The starting design was a nanobody modelled against the beta-barrel assembly machine subunit BamC from Aidingimonas, its loops lying across a helix and the neighbouring strands. The target sequence may represent just one domain of that protein.

Target: MKGRFLIPSMLLMLAVTGCTTTPLPEQPRAQVMAVDAGAALQEAALMFADKGYVVRYADADLGRIDAERIGRPAYRVRLEVVEQGDRVLVSFSGRRGSQPIDPVSFDPLLAELQARLGRSP

Starting design: QVQLAETGGGLVQPGGARTLSCAASESGFLYIPMGWYRQAPGKPRELVAEINHRGKAVYGDSLKGRFTISRDNAANTVNLQMNNLAPEDTALYYCNALAFSRGSLGLYWGQGTQVTVSS

A model of the two together, with the target as the first chain:
């Protein structure tokens, strides 16, 4: 029986990047609504404008609006609308400065959007 | 495609006044807000003013009440009256608008108009 030399596997150190900073994730406040995605986006844009938000980004194909209330720190809100068959999932998330906003803080915006869309209880 | 055309830029002496105007090209859209931003060399773009379709305005913090935004909904035009201009107001001024039509929602930008305040 011939012995074989086992070459120890060299530990491949992929020292790619040193430090990466991972921001705290935003947690969404979401609800399913029985409305058209275009209607939800339009009413959300109107709602943001009526409440003195400045819209920073809007894209109907992505179903996304980014809005900001000017301040120190800035209050930044993202609305997302995702089609789910004959319904949409509407979600709010955001940051106050660098801090994620507690999802329950979006309840007033969510409730007002529902009221504007005239949804059933 | 919505296009925004700014006018009214140019050279102004300190303490002077100027009105910027911006017109949207498409009449079939609802322009929910229209507004003005500015960018000085080496600085981030900042809000100057925004006015919604109901006439409610929001102003940037740096204006010290010297600027007034207004809009004409029939003409889809937004104006910025700038008073008591100072060298720190020198910037490229951009019009923007959030426009909606038949499920199409988009934020549009003009090319910008230069305002230069120098003696």
């Amino acid at each position: 029986m011939k012995g074989r030399f086992l070459i120890p596997s060299m530990l491949l150190m992929l020292a790619v990047t040193g430090c990466t900073t991972t921001p705290l994730p935003e947690q969404p406040r979401a609800q399913v609504m029985a409305v058209d995605a275009g209607a939800a986006l339009q009413e959300a844009a109107l709602m943001f404008a009526d409440k003195g938000y400045v819209v920073r980004y809007a894209d109907a194909d992505l179903g996304r609006i980014d809005a900001e209330r000017i301040g120190r720190p800035a209050y930044r809100v993202r609305l997302e609308v995702v089609e789910q068959g004959d319904r949409v999932l509407v979600s709010f998330s955001g940051r106050r400065g660098s801090q994620p906003i507690d999802p329950v803080s979006f309840d007033p915006l969510l409730a007002e959007l529902q009221a504007r869309l005239g949804r059933s209880p | 495609q919505v296009q925004l055309a700014e006018t009214g830029g140019g050279l102004v002496q300190p303490g002077g006044a100027r009105t910027l105007s911006c017109a949207a090209s498409e009449s079939g859209f609802l322009y929910i807000p229209m507004g003005w931003y500015r960018q000085a060399p080496g600085k981030p773009r900042e809000l100057v003013a925004e006015i919604n379709h109901r006439g409610k305005a929001v102003y940037g913090d740096s204006l010290k009440g010297r600027f007034t935004i207004s809009r004409d909904n029939a003409a889809n035009t937004v104006n910025l009256q700038m008073n008591n201009l100072a060298p720190e107001d020198t910037a490229l001024y951009y019009c923007n608008a959030l426009a909606f039509s038949r499920g199409s929602l988009g934020l549009y930008w003009g090319q910008g108009t230069q305002v230069t305040v120098s003696s």

All structures here were computed, and the effect of each sequence change was inferred from those models rather than measured. Residues are numbered sequentially along each chain, not by an antibody scheme.

In the binder's CDR1, Ile32 rested on the target helix. In CDR2, Asn52, Arg54 and Lys56 made polar contacts with target Ala49 and Asp50 at the helix end, while Glu50 and Val58 lay against target Val54 and Gly52, respectively. CDR3 spanned helix and strands through Leu98, Phe100 and Leu105. From the framework, Tyr37 hydrogen-bonded to target Arg56, and Leu47 leaned on target Val54 and Ile70. Each candidate carried swaps in the binder and was compared with the incumbent, the best design so far, initially the starting design.

The first candidate changed Leu98 to Trp and Phe100 to His. These CDR3 residues had packed against target Val55 and Gln42, respectively. With both swaps, the predicted complex seemed far more loosely bound. The binder could not be placed reliably, so new contacts were unknown. The large indole may have crowded the strand, or the more polar histidine may have covered the helix less well.

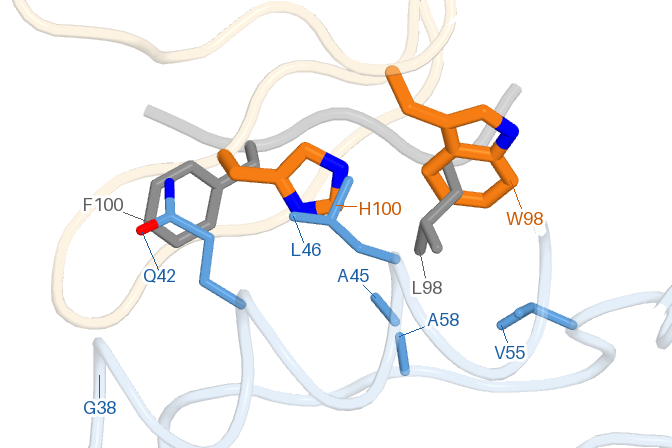
Leu98 to Trp and Phe100 to His near target Gln42, Ala45 and Val55, with old side chains gray, new ones orange and target residues blue. These views use one predicted model apiece and draw its polar contacts as dashes; the discussion ignores those that don't recur across predictions.

Next came Arg54 to Val and Leu105 to Lys. Arg54 had formed a salt bridge with target Asp50, and Leu105 had nestled against target Ala45, Ala58 and Ile65. In predicted binding, this pair fell far short of the incumbent, and its pose was uncertain. Valine cannot make a salt bridge, and lysine brought charge to a nonpolar patch, so either could have been costly.

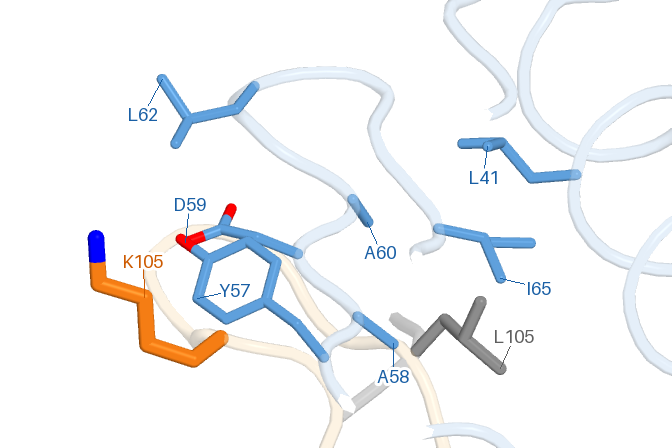
Leu105 to Lys, laid onto the earlier design's pose, near target Leu41, Ala58 and Ile65.

Another candidate combined Val58 to Asn with Gly103 to Met. Val58 had sat on target Gly52, in the loop after the helix, while Gly103 only grazed target Ala60. The pair was predicted to reduce affinity. No trustworthy pose emerged, but a polar amide may have suited the loop poorly, or CDR3 may have needed glycine's flexibility.

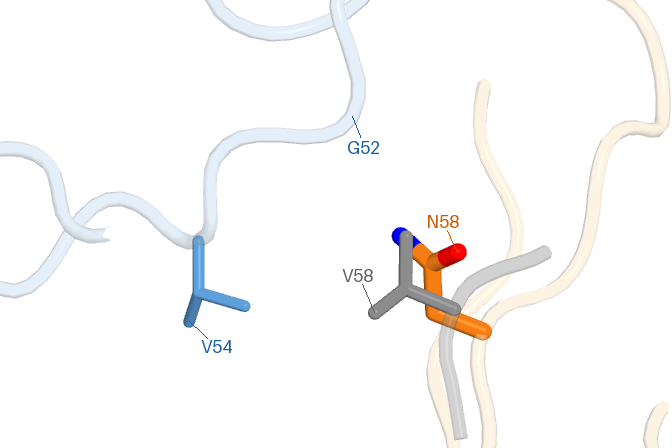
Val58 to Asn beside target Gly52 and Val54.

His53 to Glu was tried with Leu107 to Ser. Both old contacts were light: His53 with target Leu46 and Asp50, and Leu107 with the target strand from Val55 to Tyr57. By prediction, this variant may well have bound far less tightly than the incumbent. Its placement was unresolved. Glutamate could have been repelled by target Asp50, and serine offered the strand little nonpolar surface.

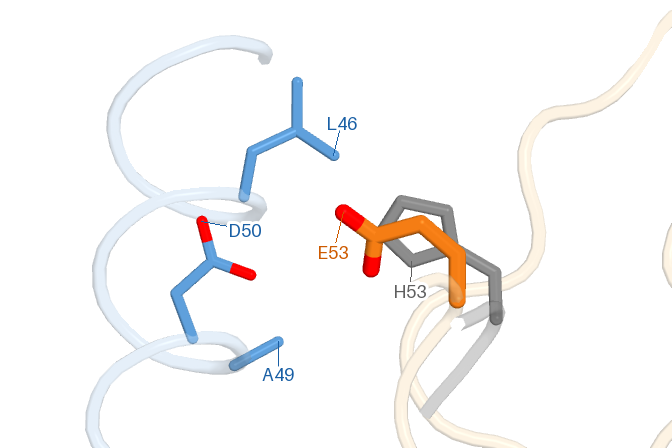
His53 to Glu near target Leu46, Ala49 and Asp50.

The following candidate changed Phe100 to Ile and Leu105 to Trp, at the CDR3 contacts with target Gln42 and with the patch around target Ile65. With these in place, the modelled binder appeared to underperform the incumbent by a wide margin, and it had no dependable pose. Tryptophan may have been too bulky for the patch, while isoleucine lacked phenylalanine's broad, flat face.

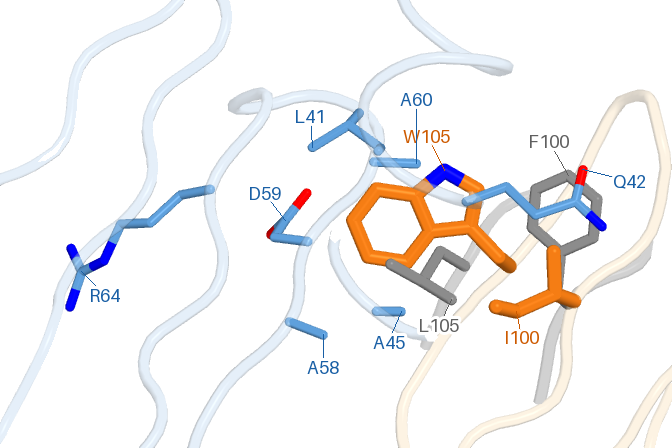
Phe100 to Ile and Leu105 to Trp near target Leu41, Gln42, Ala45 and Ala58.

Ile32 to Trp was then paired with Leu98 to Ile. Ile32 had lain on target Ala45 and Leu46, and Leu98 on target Val55. For this variant, predicted affinity declined, and the docking was ambiguous. Both positions stayed hydrophobic, which suggested a problem of shape, either the size of tryptophan or isoleucine's branching close to the backbone.

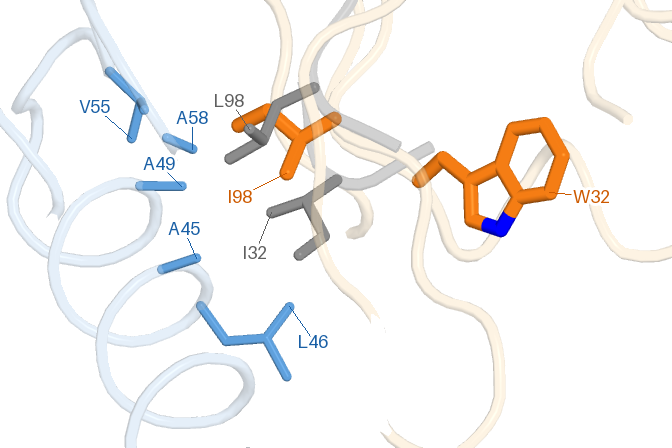
Ile32 to Trp and Leu98 to Ile near target Ala45, Leu46 and Val55.

One candidate made the swaps His53 to Ile and Phe100 to Ile. The histidine had brushed target Leu46 and Asp50, and the phenylalanine had covered target Gln42. The modelled complex seemed more loosely bound, with no clear arrangement of the partners. Each swap removed a ring facing the helix, and isoleucine could offer no hydrogen bond to target Asp50, though the blame could not be divided.

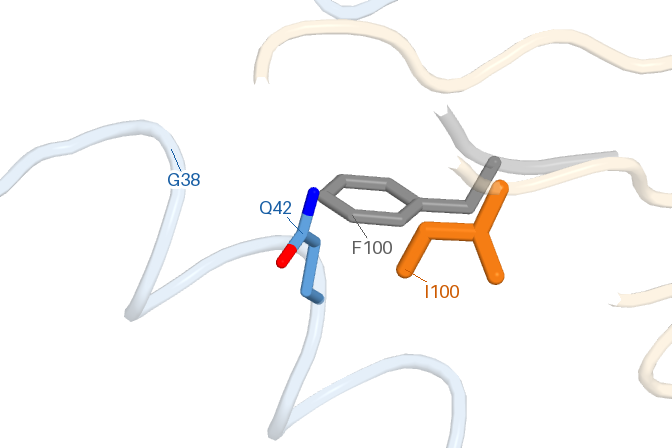
Phe100 to Ile near target Gly38 and Gln42.

Arg54 to Tyr and Val58 to Tyr altered the CDR2 residues that met target Asp50 and Gly52. This set ranked below the incumbent in predicted binding and gave no credible pose. Loss of the positive charge beside the aspartate was one plausible cause, and a large ring pressed against the target loop was another.

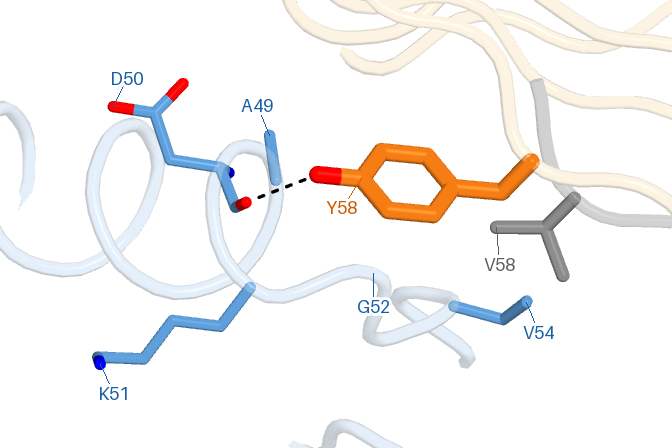
Val58 to Tyr near target Asp50, Gly52 and Val54.

Ile32 to Arg came with Val58 to Gln, replacing the side chains on target Ala45 and Leu46 and on target Gly52. These swaps were predicted to cut affinity sharply. The model left the binder's position in doubt. Both put long polar groups where compact hydrocarbon had been, and shielding such groups from water is costly unless they find partners.

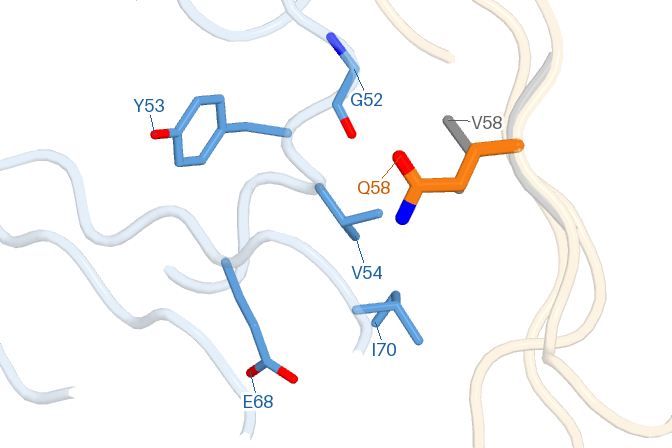
Val58 to Gln, laid onto the earlier design's pose, near target Gly52, Val54 and Ile70.

The next pairing was Ile32 to Pro and Arg54 to Lys, at the contact with target Ala45 and Leu46 and the salt bridge to target Asp50. This variant was expected to bind far less tightly than the incumbent, and no convincing pose was found. Lysine kept the charge and proline stayed nonpolar, so the old contacts did not explain so large a drop.

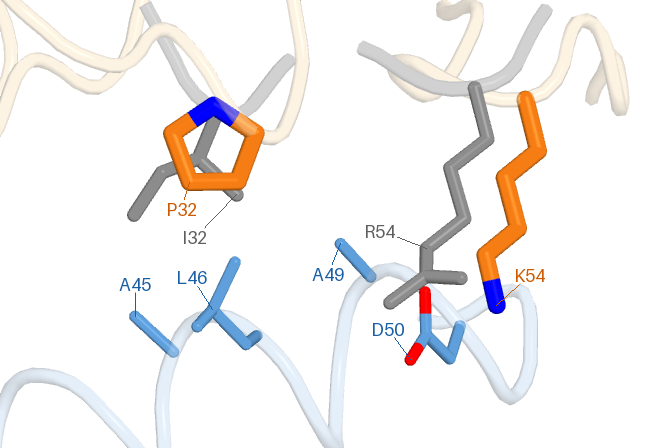
Ile32 to Pro and Arg54 to Lys near target Ala45, Leu46 and Asp50.

Leu98 to Gln was combined with Leu107 to Ile. Leu98 had pressed on target Val55, and Leu107 had skimmed the same strand. With these in place, the binder appeared in the prediction to trail the incumbent badly, without a well-defined pose. An amide against valine was a likely mismatch, although the altered branching at binder position 107 could also have mattered.

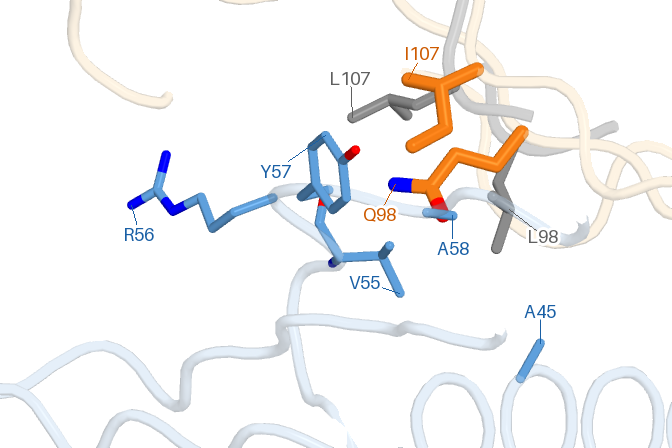
Leu98 to Gln and Leu107 to Ile, laid onto the earlier design's pose, near target Val55, Arg56 and Tyr57.

Ile32 to Pro returned alongside Val58 to Ile. The old residues had touched target Ala45 and Leu46, and target Gly52, respectively. Computed affinity declined, and the pose was unreliable. Both sites remained nonpolar, so the contacts gave no clear reason. Proline restricts the backbone, and its effect may have depended on the rest of CDR1.

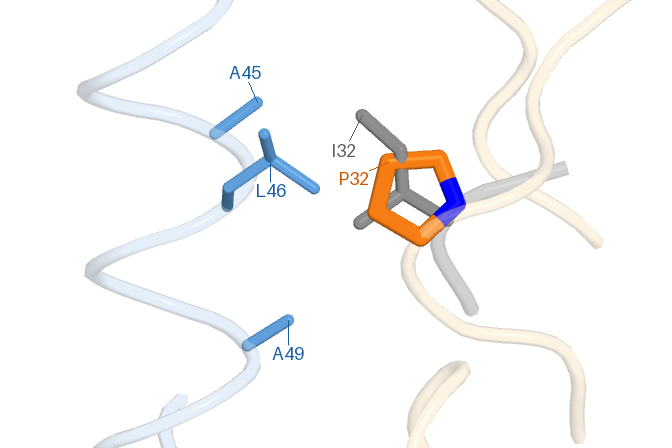
Ile32 to Pro near target Ala45, Leu46 and Ala49.

Gly106 to Ala and Leu107 to Tyr changed adjacent CDR3 positions. The glycine had no lasting target contact, and the leucine lightly touched target Val55, Arg56 and Tyr57. The predicted complex seemed much more loosely bound, and its geometry was uncertain. Alanine may have disfavored a backbone turn open to glycine, or tyrosine may have fitted poorly against the strand.

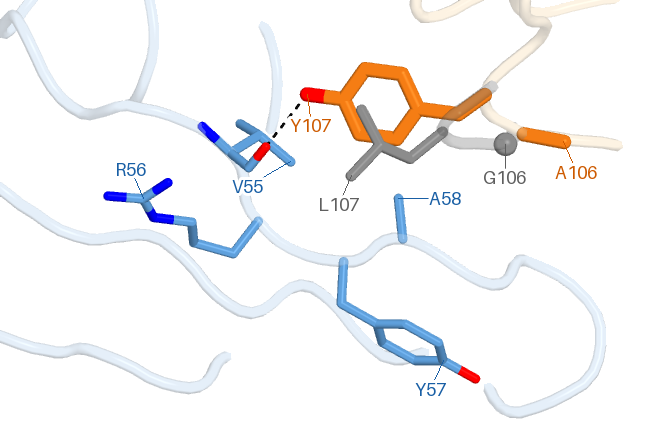
Gly106 to Ala and Leu107 to Tyr near target Val55, Arg56 and Tyr57.

Val58 to Ile was then tried with Ser104 to Asp. Val58 had rested on target Gly52, while Ser104 had no consistent partner. In predicted binding, this set outperformed the incumbent and replaced it. Ile58 reached target Val54 as well as Gly52, and Asp104 grazed target Ala60, though binder Glu50 lost its packing on target Val54. The extra nonpolar reach may have helped, but Ile58 had also appeared in a losing candidate, so Asp104 or the combination could have been responsible.

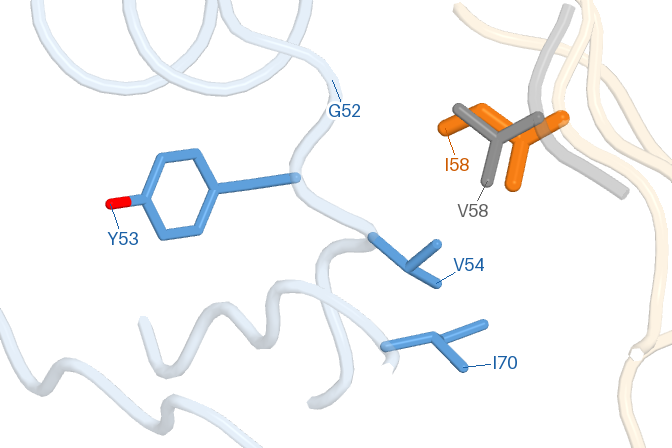
Val58 to Ile near target Gly52, Val54 and Ile70.

On this new background came Tyr31 to Val and Leu107 to Tyr. Tyr31, in CDR1, made no persistent target contact, whereas Leu107 now packed against target Arg56. The pair was predicted to be strongly affinity-reducing, and the binder's placement was doubtful. Tyr107 had now featured in two steep declines, hinting that its ring did not suit the strand, although it was never tested alone.

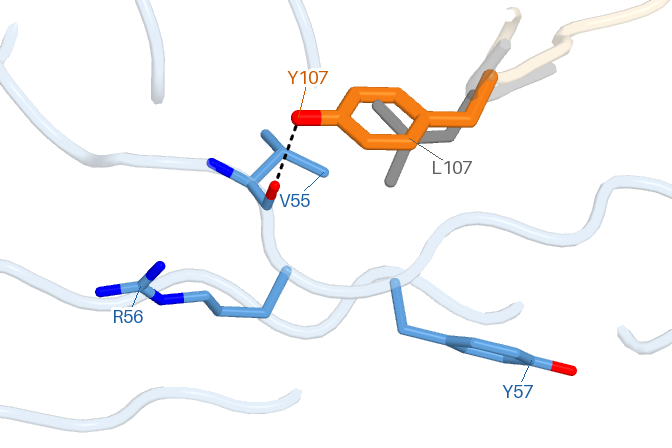
Leu107 to Tyr near target Val55, Arg56 and Tyr57.

Leu30 to Val accompanied His53 to Tyr. Leu30 had no regular contact with the target, and His53 by now leaned on target Leu46. By prediction, this variant may well have bound more tightly than the incumbent, and both swaps were kept. Tyr53 packed on target Leu46 and Asp50 and hydrogen-bonded to the latter, while Val30 still had no steady partner. Binder Glu50 regained target Val54, and binder Leu105 traded target Ala58 for Leu41. Tyrosine was the likelier contributor, since its ring and hydroxyl suited a surface with a leucine next to a carboxylate.

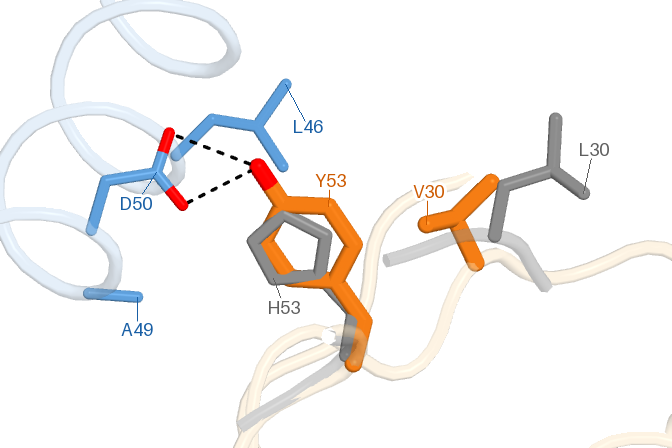
Leu30 to Val and His53 to Tyr, with target Leu46, Ala49 and Asp50.

Ile32 to Pro was next combined with Pro33 to Leu. Ile32 still lay on target Ala45 and Leu46, and Pro33 had no stable target contact. With these in place, the modelled binder appeared to outbind the incumbent and took over. Pro32 preserved the helix contacts, and Leu33 reached target Ala49 and Val55. Binder Asn52 and Tyr53 gained packing on target Ala49, and binder Leu98 on target Ala45, while binder Ile58 and Leu105 let go of target Val54 and Ala45, respectively. Leu33 probably filled space between helix and strand. The earlier Pro32 candidates had retained Pro33, and consecutive prolines may have constrained the loop unfavorably, though the background had also changed.

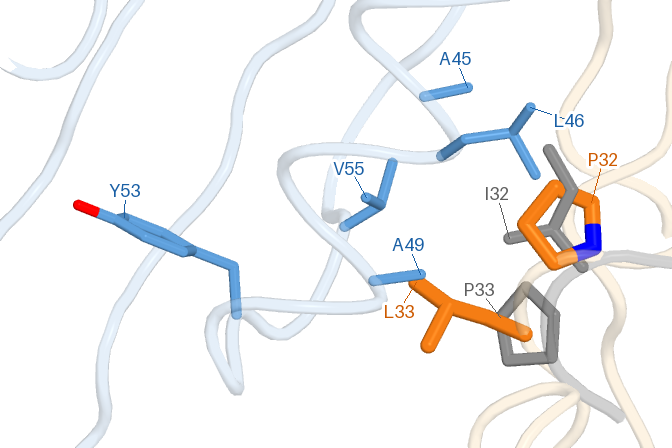
Ile32 to Pro and Pro33 to Leu near target Ala45, Leu46, Ala49 and Val55.

Phe29 to Tyr and Gly55 to Leu altered CDR1 and CDR2 positions that had no sustained contact with the target. Predicted affinity held roughly steady, and the incumbent stayed. Neither new side chain engaged the target, which probably explained the indifference.

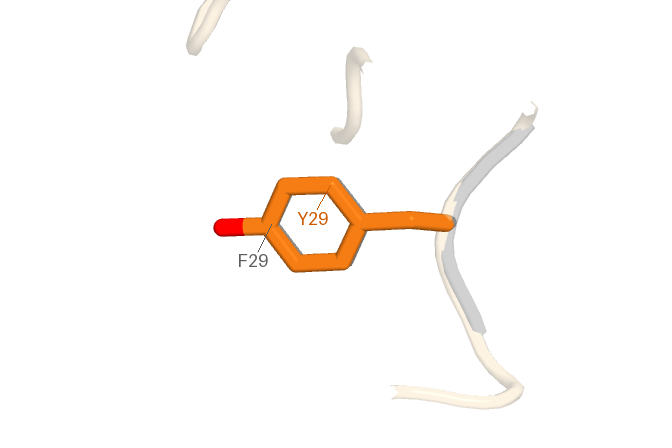
Phe29 to Tyr, with no target residue close enough to be drawn.

Gly28 to Ser was paired with Arg54 to Lys. Gly28 had no steady target partner, while Arg54 packed against target Asp50 and formed a salt bridge with it. The modelled complex seemed about as tightly bound, so the incumbent remained. Ser28 also stayed out of contact, and Lys54 kept the salt bridge but not the packing. A positive charge apparently sufficed here, suggesting that lysine's earlier poor showing depended on the accompanying proline or the background.

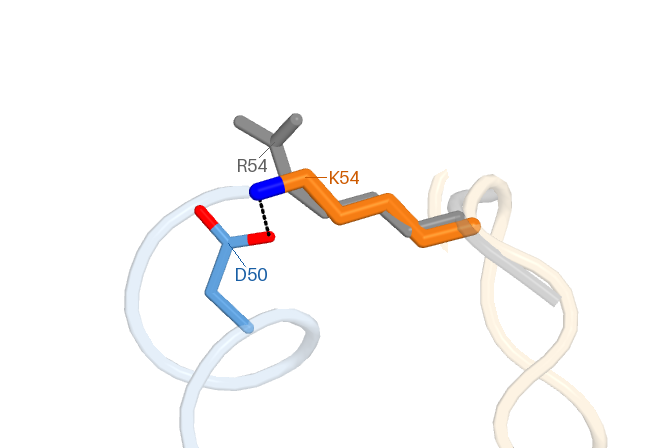
Arg54 to Lys beside target Asp50.

The best design overall therefore carried Leu30 to Val, Ile32 to Pro, Pro33 to Leu, His53 to Tyr, Val58 to Ile and Ser104 to Asp. Its predicted binding was far better than that of the start, and its interface was modelled with confidence.

Final design: QVQLAETGGGLVQPGGARTLSCAASESGFVYPLMGWYRQAPGKPRELVAEINYRGKAIYGDSLKGRFTISRDNAANTVNLQMNNLAPEDTALYYCNALAFSRGDLGLYWGQGTQVTVSS

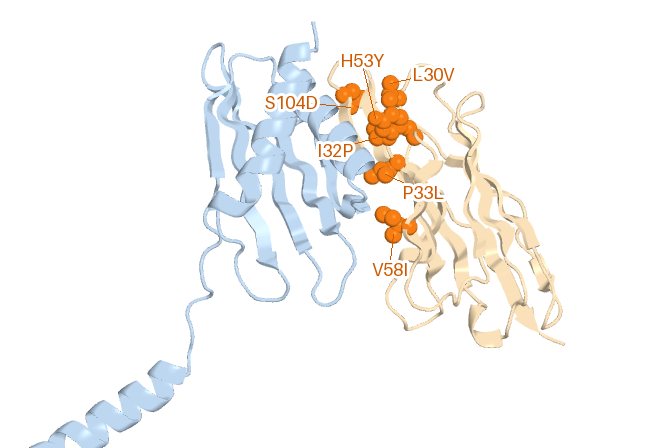
The whole final complex, with the target pale blue, the binder pale orange and side chains that differ from the start as orange spheres.

For this target, the predictions favored fitted nonpolar side chains across the helix and adjoining strands. Binder Pro32 with Leu33 covered target Ala45, Leu46, Ala49 and Val55. In CDR3, Leu98 met target Ala45 and Val55, Phe100 lay over target Gln42 and Leu46, and Leu107 rested on target Arg56. Binder Leu105 sat among target Leu41, Ala58 and Ile65, with a backbone hydrogen bond to target Ala60. A modest aliphatic residue at binder position 58 suited target Gly52.

Around target Asp50, the models favored tyrosine at binder position 53 and a positive charge, arginine or lysine, at 54. Binder Asn52 hydrogen-bonded to the backbone of target Ala49, binder Tyr37 to target Arg56, and binder Glu50 packed on target Val54. Binder Asp61 formed a salt bridge with target Arg72. None of these last residues was varied.

Since swaps always came in pairs, the warnings apply to individual residues only tentatively. The predictions disfavored polar or very bulky side chains at binder positions 32, 58, 98 and 105, an acid or a lost positive charge facing target Asp50, replacement of binder Phe100 or Leu107, and proline at 32 while Pro33 remained beside it.